Student: The surface this binder covers is a mostly helical patch of a Bacteroidota tetratricopeptide repeat protein, with hydrophobic side chains among charged and polar ones.

The target is: MKSSIQILALTALQLMFIHSFAQDWQYYDSLSVQNQLNNEWDAAIENAEKALQLVEEKFGVNDTTYANACYVLGLIYRKIGDYKLAKEYYSKTKVIRENLLGKENHSYAEICNGLALLN

The starting 90-residue minibinder is: MSLVEKIKEVVEAGGENANEKLVELVIELAKETGSLDELIEKIQEVFPDLPDIAKLFAQRVWKILQKSSDEAEINEEISDASYLILRLHQ

Co-folded model of the target and the binder:
Amino acid sequence: MKSSIQILALTALQLMFIHSFAQDWQYYDSLSVQNQLNNEWDAAIENAEKALQLVEEKFGVNDTTYANACYVLGLIYRKIGDYKLAKEYYSKTKVIRENLLGKENHSYAEICNGLALLN
Amino acid sequence: MSLVEKIKEVVEAGGENANEKLVELVIELAKETGSLDELIEKIQEVFPDLPDIAKLFAQRVWKILQKSSDEAEINEEISDASYLILRLHQ
């Protein structure tokens, strides 16, 4: 007969997996997208910032996933009219995309166009 | 091939031009679609794993096409929205 200790260990392991999924950057990224499409800008920022934090912890800053998370924050700040912060996030995006993808890459051209439109 | 099928191919293929192609095709789809509810259903068919976000995306597309006749404004609004849903799909 299996002991109560063995049953409790299996339950604890399941709870650890649930907690790990709740810390997934993709969860907050998805919430931020829903917020943006619903014009819920304060929540969009909060969730996008949480996603960026988790992406940095998982992948580091010299990573295209990190650059894309920066781009999302830049997009949010542009939509609400904070062009100073939009430019700051787009500039971060540009540097990372240049270093990892090069100046002939479409994603680099995309962010260069985004910065030009802010000026 | 229907517009929905063309859009599915663009979304599945991905690539550097996927967002620009999606914007073009979704504008065309919305213009030939008779109601917002019909557009929602068609976009949900494209993104069956993201039905709530697909509905919001369709609503955004429908709204800007009703509100504006400025092509640059329309393209920017839809491009911003399509970038978001494509990124989640990947």
């Amino acid at each position: 007969m299996k002991s109560s200790i063995q049953i409790l260990a299996l339950t604890a392991l399941q709870l650890m997996f649930i907690h790990s999924f709740a810390q997934d950057w993709q969860y907050y990224d998805s919430l931020s997208v829903q917020n943006q499409l619903n014009n819920e800008w304060d929540a969009a920022i909060e969730n996008a910032e949480k996603a960026l934090q988790l992406v940095e912890e998982k992948f580091g800053v010299n990573d295209t996933t990190y650059a894309n998370a920066c781009y999302v924050l830049g997009l949010i700040y542009r939509k609400i009219g904070d062009y100073k912060l939009a430019k700051e996030y787009y500039s971060k995006t540009k540097v990372i995309r240049e270093n990892l993808l090069g100046k002939e890459n479409h994603s680099y051209a995309e962010i260069c166009n985004g910065l030009a439109l802010l000026n | 091939m229907s517009l929905v099928e063309k859009i599915k191919e663009v979304v599945e293929a991905g690539g550097e031009n996927a967002n620009e192609k999606l914007v073009e095709l979704v504008i065309e789809l919305a213009k030939e679609t008779g109601s917002l509810d019909e557009l929602i259903e068609k976009i949900q068919e494209v993104f069956p794993d993201l039905p709530d976000i697909a509905k919001l995306f369709a609503q955004r597309v429908w709204k800007i096409l009703q509100k504006s006749s400025d092509e640059a404004e329309i393209n920017e609004e839809i491009s911003d929205a399509s970038y978001l849903i494509l990124r989640l799909h990947q």

How do they meet?

Tutor: Binder helices 4 and 5 cover target Val33, Leu37 and Leu75, while binder Glu76, Glu77 and Asp80 pair with target Arg78 and Lys79. All structures and effects on binding here are computed, not measured.

Student: Binder Ile53 touches target Val33 and Gln34, and binder Leu56 touches Gln34 and Leu37. How do isoleucine 53 to leucine and leucine 56 to threonine together affect affinity?

Tutor: Predicted affinity decreases. Thr56 hydrogen-bonds to target Gln34, but Leu53 leaves Val33, and binder Arg60 loses its hold on the target backbone. Either substitution could be responsible.

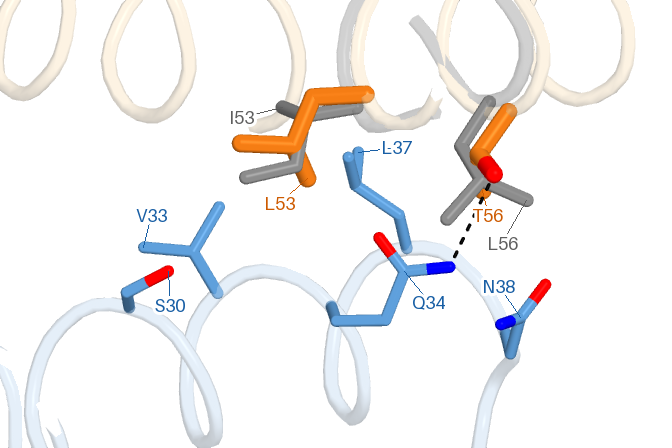
Isoleucine 53 to leucine and leucine 56 to threonine, with old side chains gray, new ones orange, and target residues including Val33, Gln34 and Leu37 blue. These views use one predicted model apiece and draw its polar contacts as dashes; the text follows the consensus of the predictions, so the two can differ.

Student: Binder loop residue Glu16 contacts target His106, while Asn19 has no lasting partner. Does glutamate 16 to aspartate with asparagine 19 to arginine reduce binding?

Tutor: No, predicted binding increases, so we build on this as the best design so far. Asp16 stays against His106, and Arg19 hydrogen-bonds to target Tyr71 and forms a salt bridge with Glu110. Arginine's reach may help, but the gain belongs to the pair.

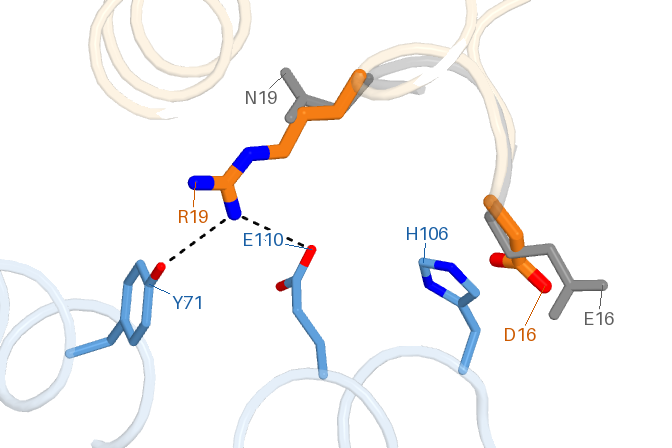
Glutamate 16 to aspartate and asparagine 19 to arginine, with target Tyr71, His106 and Glu110.

Student: Binder Asp80 meets target Leu75, Arg78 and Lys79; binder Leu84 rests on Val33, Gln36 and Leu37. Does aspartate 80 to alanine with leucine 84 to methionine make a better binder?

Tutor: No, a poorer one is predicted. Met84 keeps those neighbours, while Ala80 loses its own. The missing salt bridges may matter, but so may the methionine.

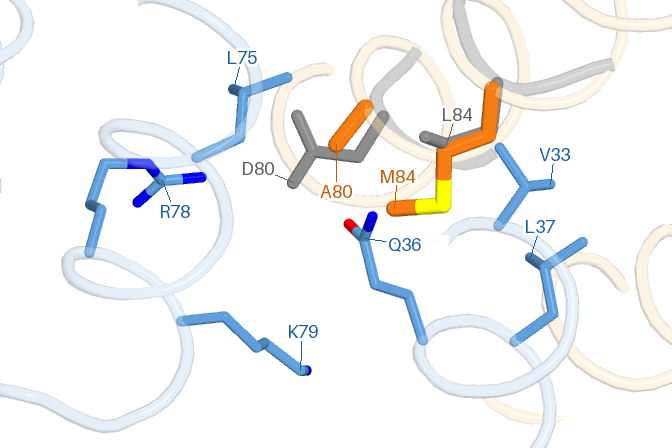
Aspartate 80 to alanine and leucine 84 to methionine, with target Leu37, Leu75, Arg78 and Lys79.

Student: Briefly: arginine 19 to glutamate, at the contact with target Tyr71 and Glu110?

Tutor: No predicted effect, so Arg19 stays. Glu19 loses both interactions and sits near the like-charged Glu110, which suggests those bonds contribute little.

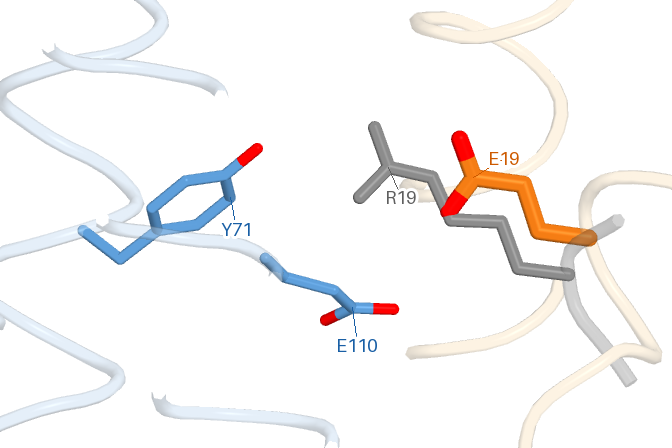
Arginine 19 to glutamate, with target Tyr71 and Glu110.

Student: Binder Leu56 now lies against target Leu37 and Asn38. Does leucine 56 to threonine alone bind more tightly?

Tutor: No, less tightly in the model. Thr56 retains only Leu37. Threonine is polar and branches near the backbone, which may suit this helical site poorly.

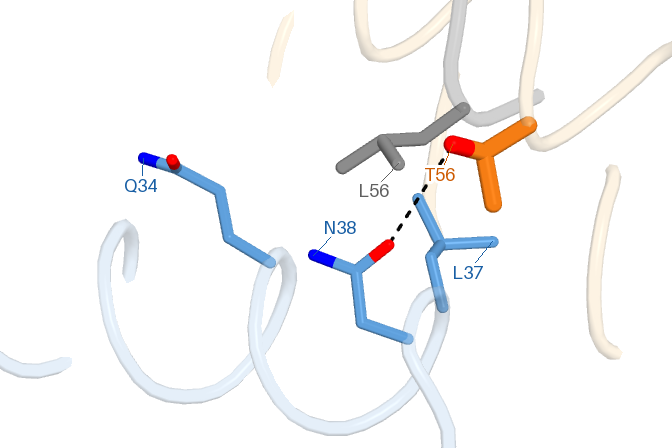
Leucine 56 to threonine, with target Gln34, Leu37 and Asn38.

Student: Binder Ala81 just grazes target Leu37. What does alanine 81 to arginine do to affinity?

Tutor: Computed affinity decreases. Arg81 lies on Leu37 and bonds to target Asn39 and the Gln36 backbone, while binder Arg60 loses those same bonds. Crowding and repulsion from nearby target Lys79 are plausible costs.

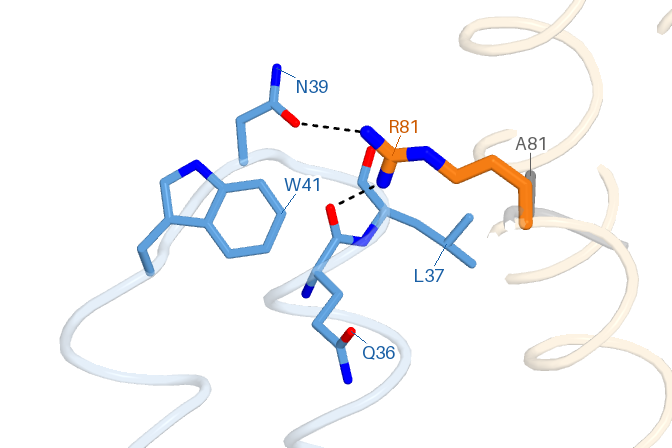
Alanine 81 to arginine, with target Gln36, Leu37 and Asn39.

Student: Binder Asp16 leans on target His106. Does aspartate 16 to lysine reduce binding?

Tutor: No, predicted binding holds. Lys16 also leans on His106, so charge seems unimportant here. Asp16 stays.

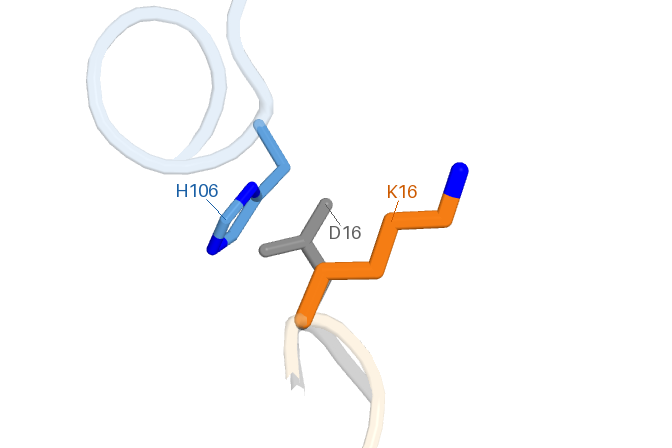
Aspartate 16 to lysine, with target His106.

Student: Binder Arg87 forms a salt bridge with target Asp29 and touches Val72. Is the arginine 87 to histidine version a better binder?

Tutor: Yes, it is predicted to be, and becomes the best design so far. His87 hydrogen-bonds to Asp29 and touches both neighbours. Binder Ile53, Leu56 and Leu88 gain contact with target Val33, Gln34 and Asp29 respectively, so the compact ring may let the helices settle more snugly.

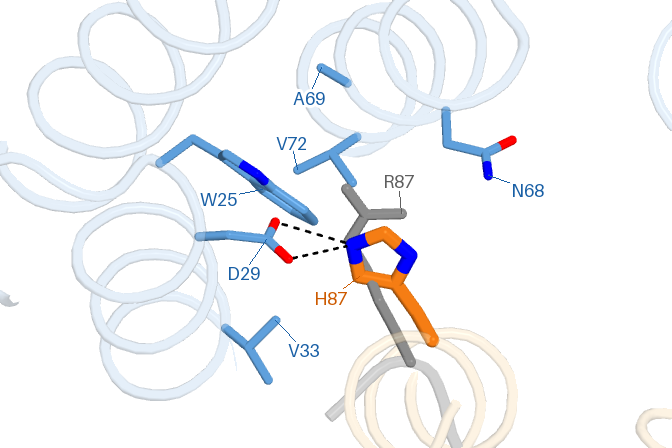
Arginine 87 to histidine, with target Asp29 and Val72.

Student: Binder Glu45 has no steady partner, and Leu56 touches target Gln34, Leu37 and Asn38. Briefly: glutamate 45 to alanine plus leucine 56 to alanine?

Tutor: No computed effect, and neither is kept. Ala45 makes no contact, and Ala56 touches only Leu37. Threonine did likewise, so lost packing probably doesn't explain its penalty.

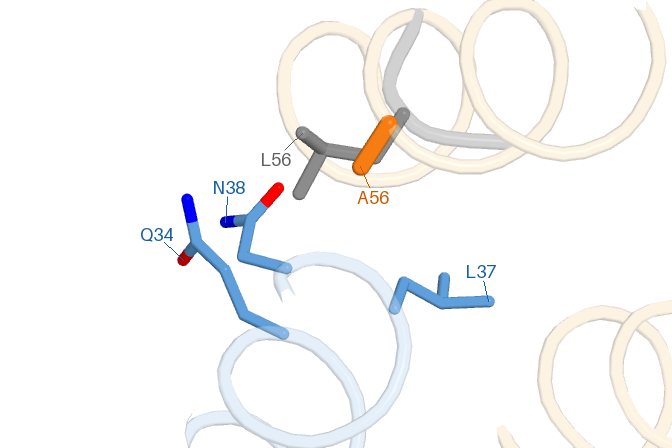
Leucine 56 to alanine, with target Gln34, Leu37 and Asn38.

Student: Binder Asp52 doesn't engage the target. Does aspartate 52 to glutamate tighten binding?

Tutor: No, it is expected to bind just as tightly. The longer side chain merely brushes target Gln34, apparently too lightly to matter.

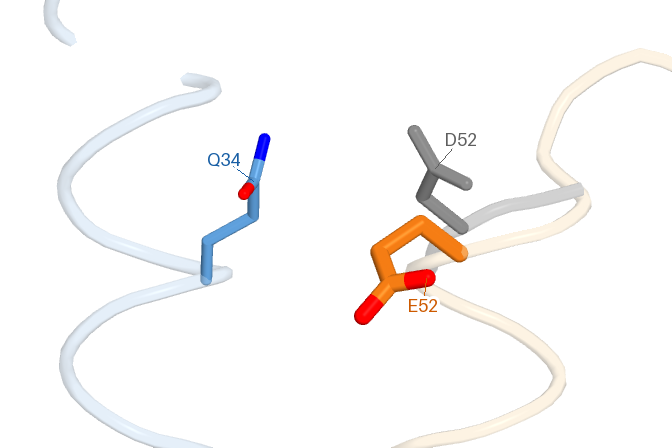
Aspartate 52 to glutamate, with target Gln34.

Student: Binder Arg19 bonds to target Tyr71 and Glu110; binder Leu84 now touches Val33, Gln36, Leu37 and Leu75. Evaluate arginine 19 to leucine with leucine 84 to methionine.

Tutor: Predicted affinity decreases. Leu19 has no partner, Met84 loses target Leu37 and Leu75, and binder Arg60 loses its backbone bonds. Since position 19 tolerates glutamate, methionine is the likelier cause, though this design doesn't isolate it.

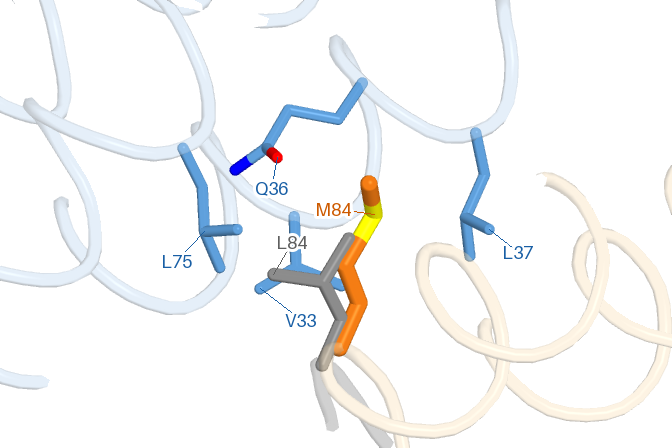
Leucine 84 to methionine, with target Val33, Gln36, Leu37 and Leu75.

Student: Binder Lys55 lacks a stable contact, while Leu88 covers target Asp29, Ser30 and Val33. Does lysine 55 to glutamate with leucine 88 to valine reduce binding?

Tutor: No, modelled binding holds, though neither is adopted. Glu55 remains unengaged, and Val88 gives up Asp29 but keeps Ser30 and Val33, which may be enough.

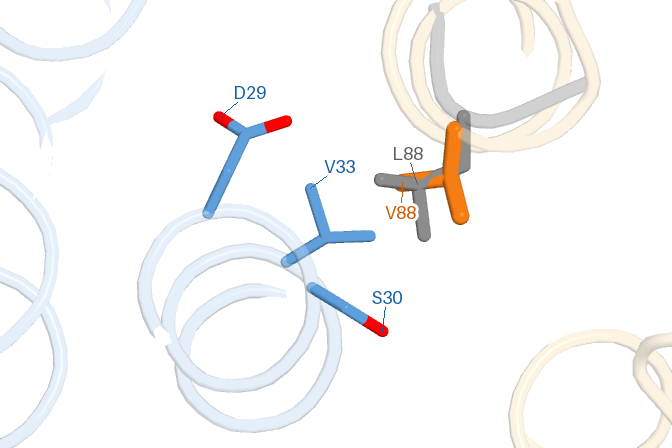
Leucine 88 to valine, with target Asp29, Ser30 and Val33.

Student: Binder Arg60 hydrogen-bonds to target Asn39 and the backbone of Gln36 and Leu37, close to Lys79. Does arginine 60 to asparagine beat the best design so far?

Tutor: No, they are predicted to be on par. Asn60 keeps only the packing and backbone bond with Leu37. Removing a positive charge near Lys79 may offset the lost bonds.

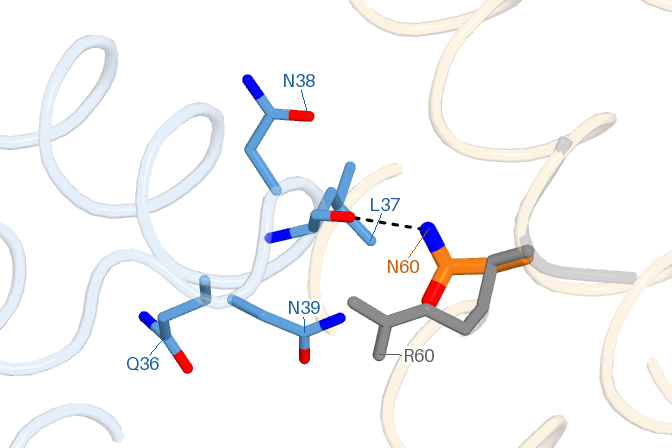
Arginine 60 to asparagine, with target Gln36, Leu37 and Asn39.

Student: Binder Lys63 skims target Asn39. Briefly: arginine 60 to asparagine again, with lysine 63 to glutamine?

Tutor: No effect is predicted. Asn60 behaves as before and Gln63 still skims Asn39, so neither positive charge looks essential.

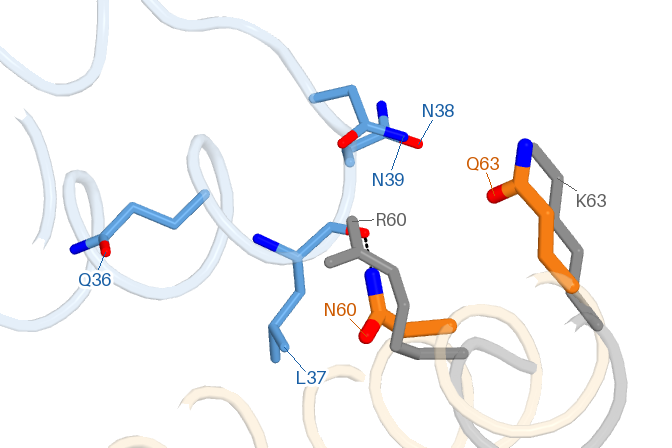
Arginine 60 to asparagine and lysine 63 to glutamine, with target Leu37 and Asn39.

Student: Back at target Gln34, Leu37 and Asn38, does leucine 56 to alanine alone bind more tightly?

Tutor: No, just as tightly by prediction, with only the Leu37 contact left. Alanine favors helices more than threonine does, which could explain their different outcomes.

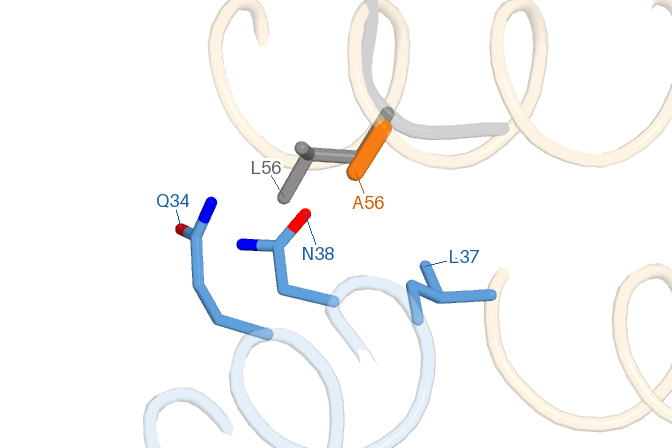
Leucine 56 to alanine, with target Gln34, Leu37 and Asn38.

Student: Binder Val23, in helix 2, has no regular target contact. How does valine 23 to alanine affect affinity?

Tutor: There is no discernible predicted effect. Ala23 also makes no contact. Binder Ile53 loses target Val33 and binder Arg60 loses its backbone bonds, suggesting these are dispensable.

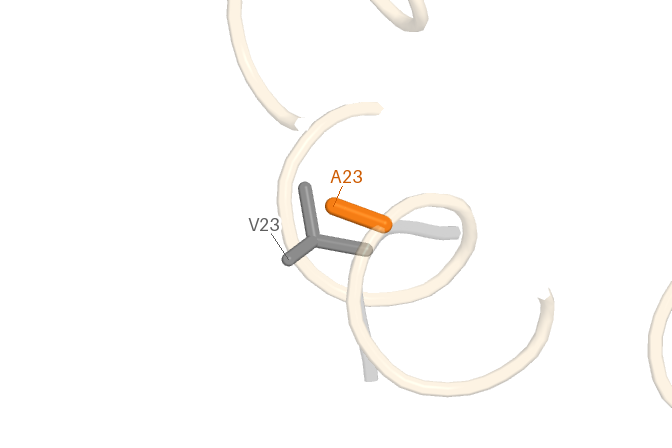
Valine 23 to alanine, with no target residue near enough to draw.

Student: With binder His87 now present, Ala81 still grazes target Leu37. Does alanine 81 to arginine reduce binding here?

Tutor: Yes, predicted binding falls sharply. No reliable bound arrangement emerges, so there are no contacts to interpret. Arginine may simply be too bulky here.

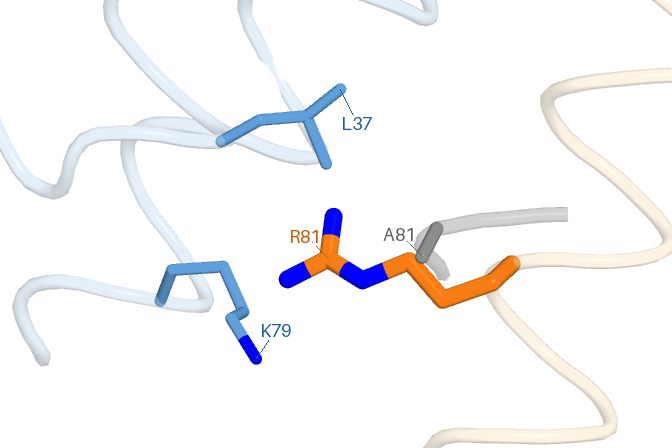
Alanine 81 to arginine, laid onto the earlier design's pose, with target Leu37 and Lys79.

Student: Binder Glu76 pairs with target Arg78. Does glutamate 76 to aspartate make a better binder?

Tutor: No, they are on par in the model. Target Leu75 trades contact with binder Asp80 and Leu84 for Tyr83, but the salt bridge survives, so either acid seems adequate.

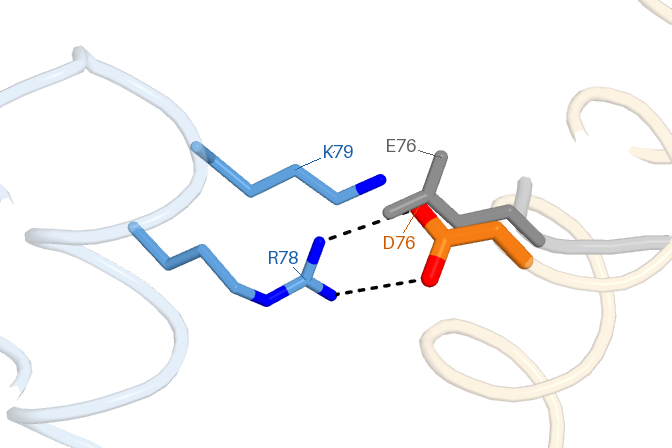
Glutamate 76 to aspartate, with target Arg78 and Lys79.

Student: Binder Leu84 sits among target Val33, Gln36, Leu37 and Leu75. Briefly: leucine 84 to methionine alone?

Tutor: It impairs predicted binding. Met84 loses Leu75, but the previous design loses that contact harmlessly, so leucine's branched shape or lower flexibility may matter more. Methionine could therefore account for both earlier setbacks that include it.

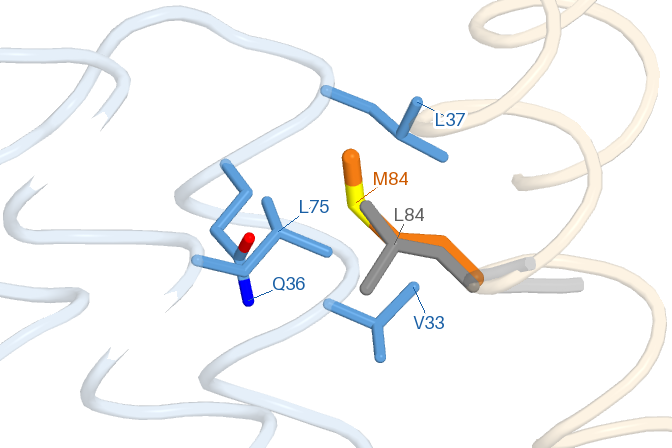
Leucine 84 to methionine, with target Val33, Gln36, Leu37 and Leu75.

Student: Which design is best overall?

Tutor: The one carrying glutamate 16 to aspartate, asparagine 19 to arginine and arginine 87 to histidine. It is predicted to bind better than the start, with a confidently modelled interface.

Its sequence is: MSLVEKIKEVVEAGGDNAREKLVELVIELAKETGSLDELIEKIQEVFPDLPDIAKLFAQRVWKILQKSSDEAEINEEISDASYLILHLHQ

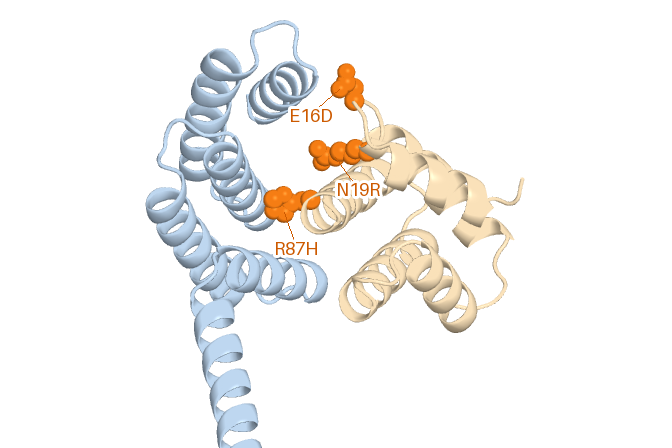
The final complex, with the target pale blue, the binder pale orange and side chains that differ from the start as orange spheres.

Student: What does this target want from a binder?

Tutor: The predictions favor a hydrophobic centre, with binder Leu84 against target Val33, Leu37 and Leu75, flanked by binder Ile53, Tyr83 and Leu88. They prefer histidine to arginine at 87, facing target Asp29 and Val72, and a small alanine at 81. Binder acids at 76, 77 and 80 complement target Arg78 and Lys79, though no design isolates the need for those charges.

Binder Asp16 and Arg19 help as a pair, yet each tolerates charge reversal. Position 56 accepts leucine or alanine, 60 arginine or asparagine, and 88 apparently valine. The predictions argue against threonine at 56, methionine at 84 and, above all, arginine at 81.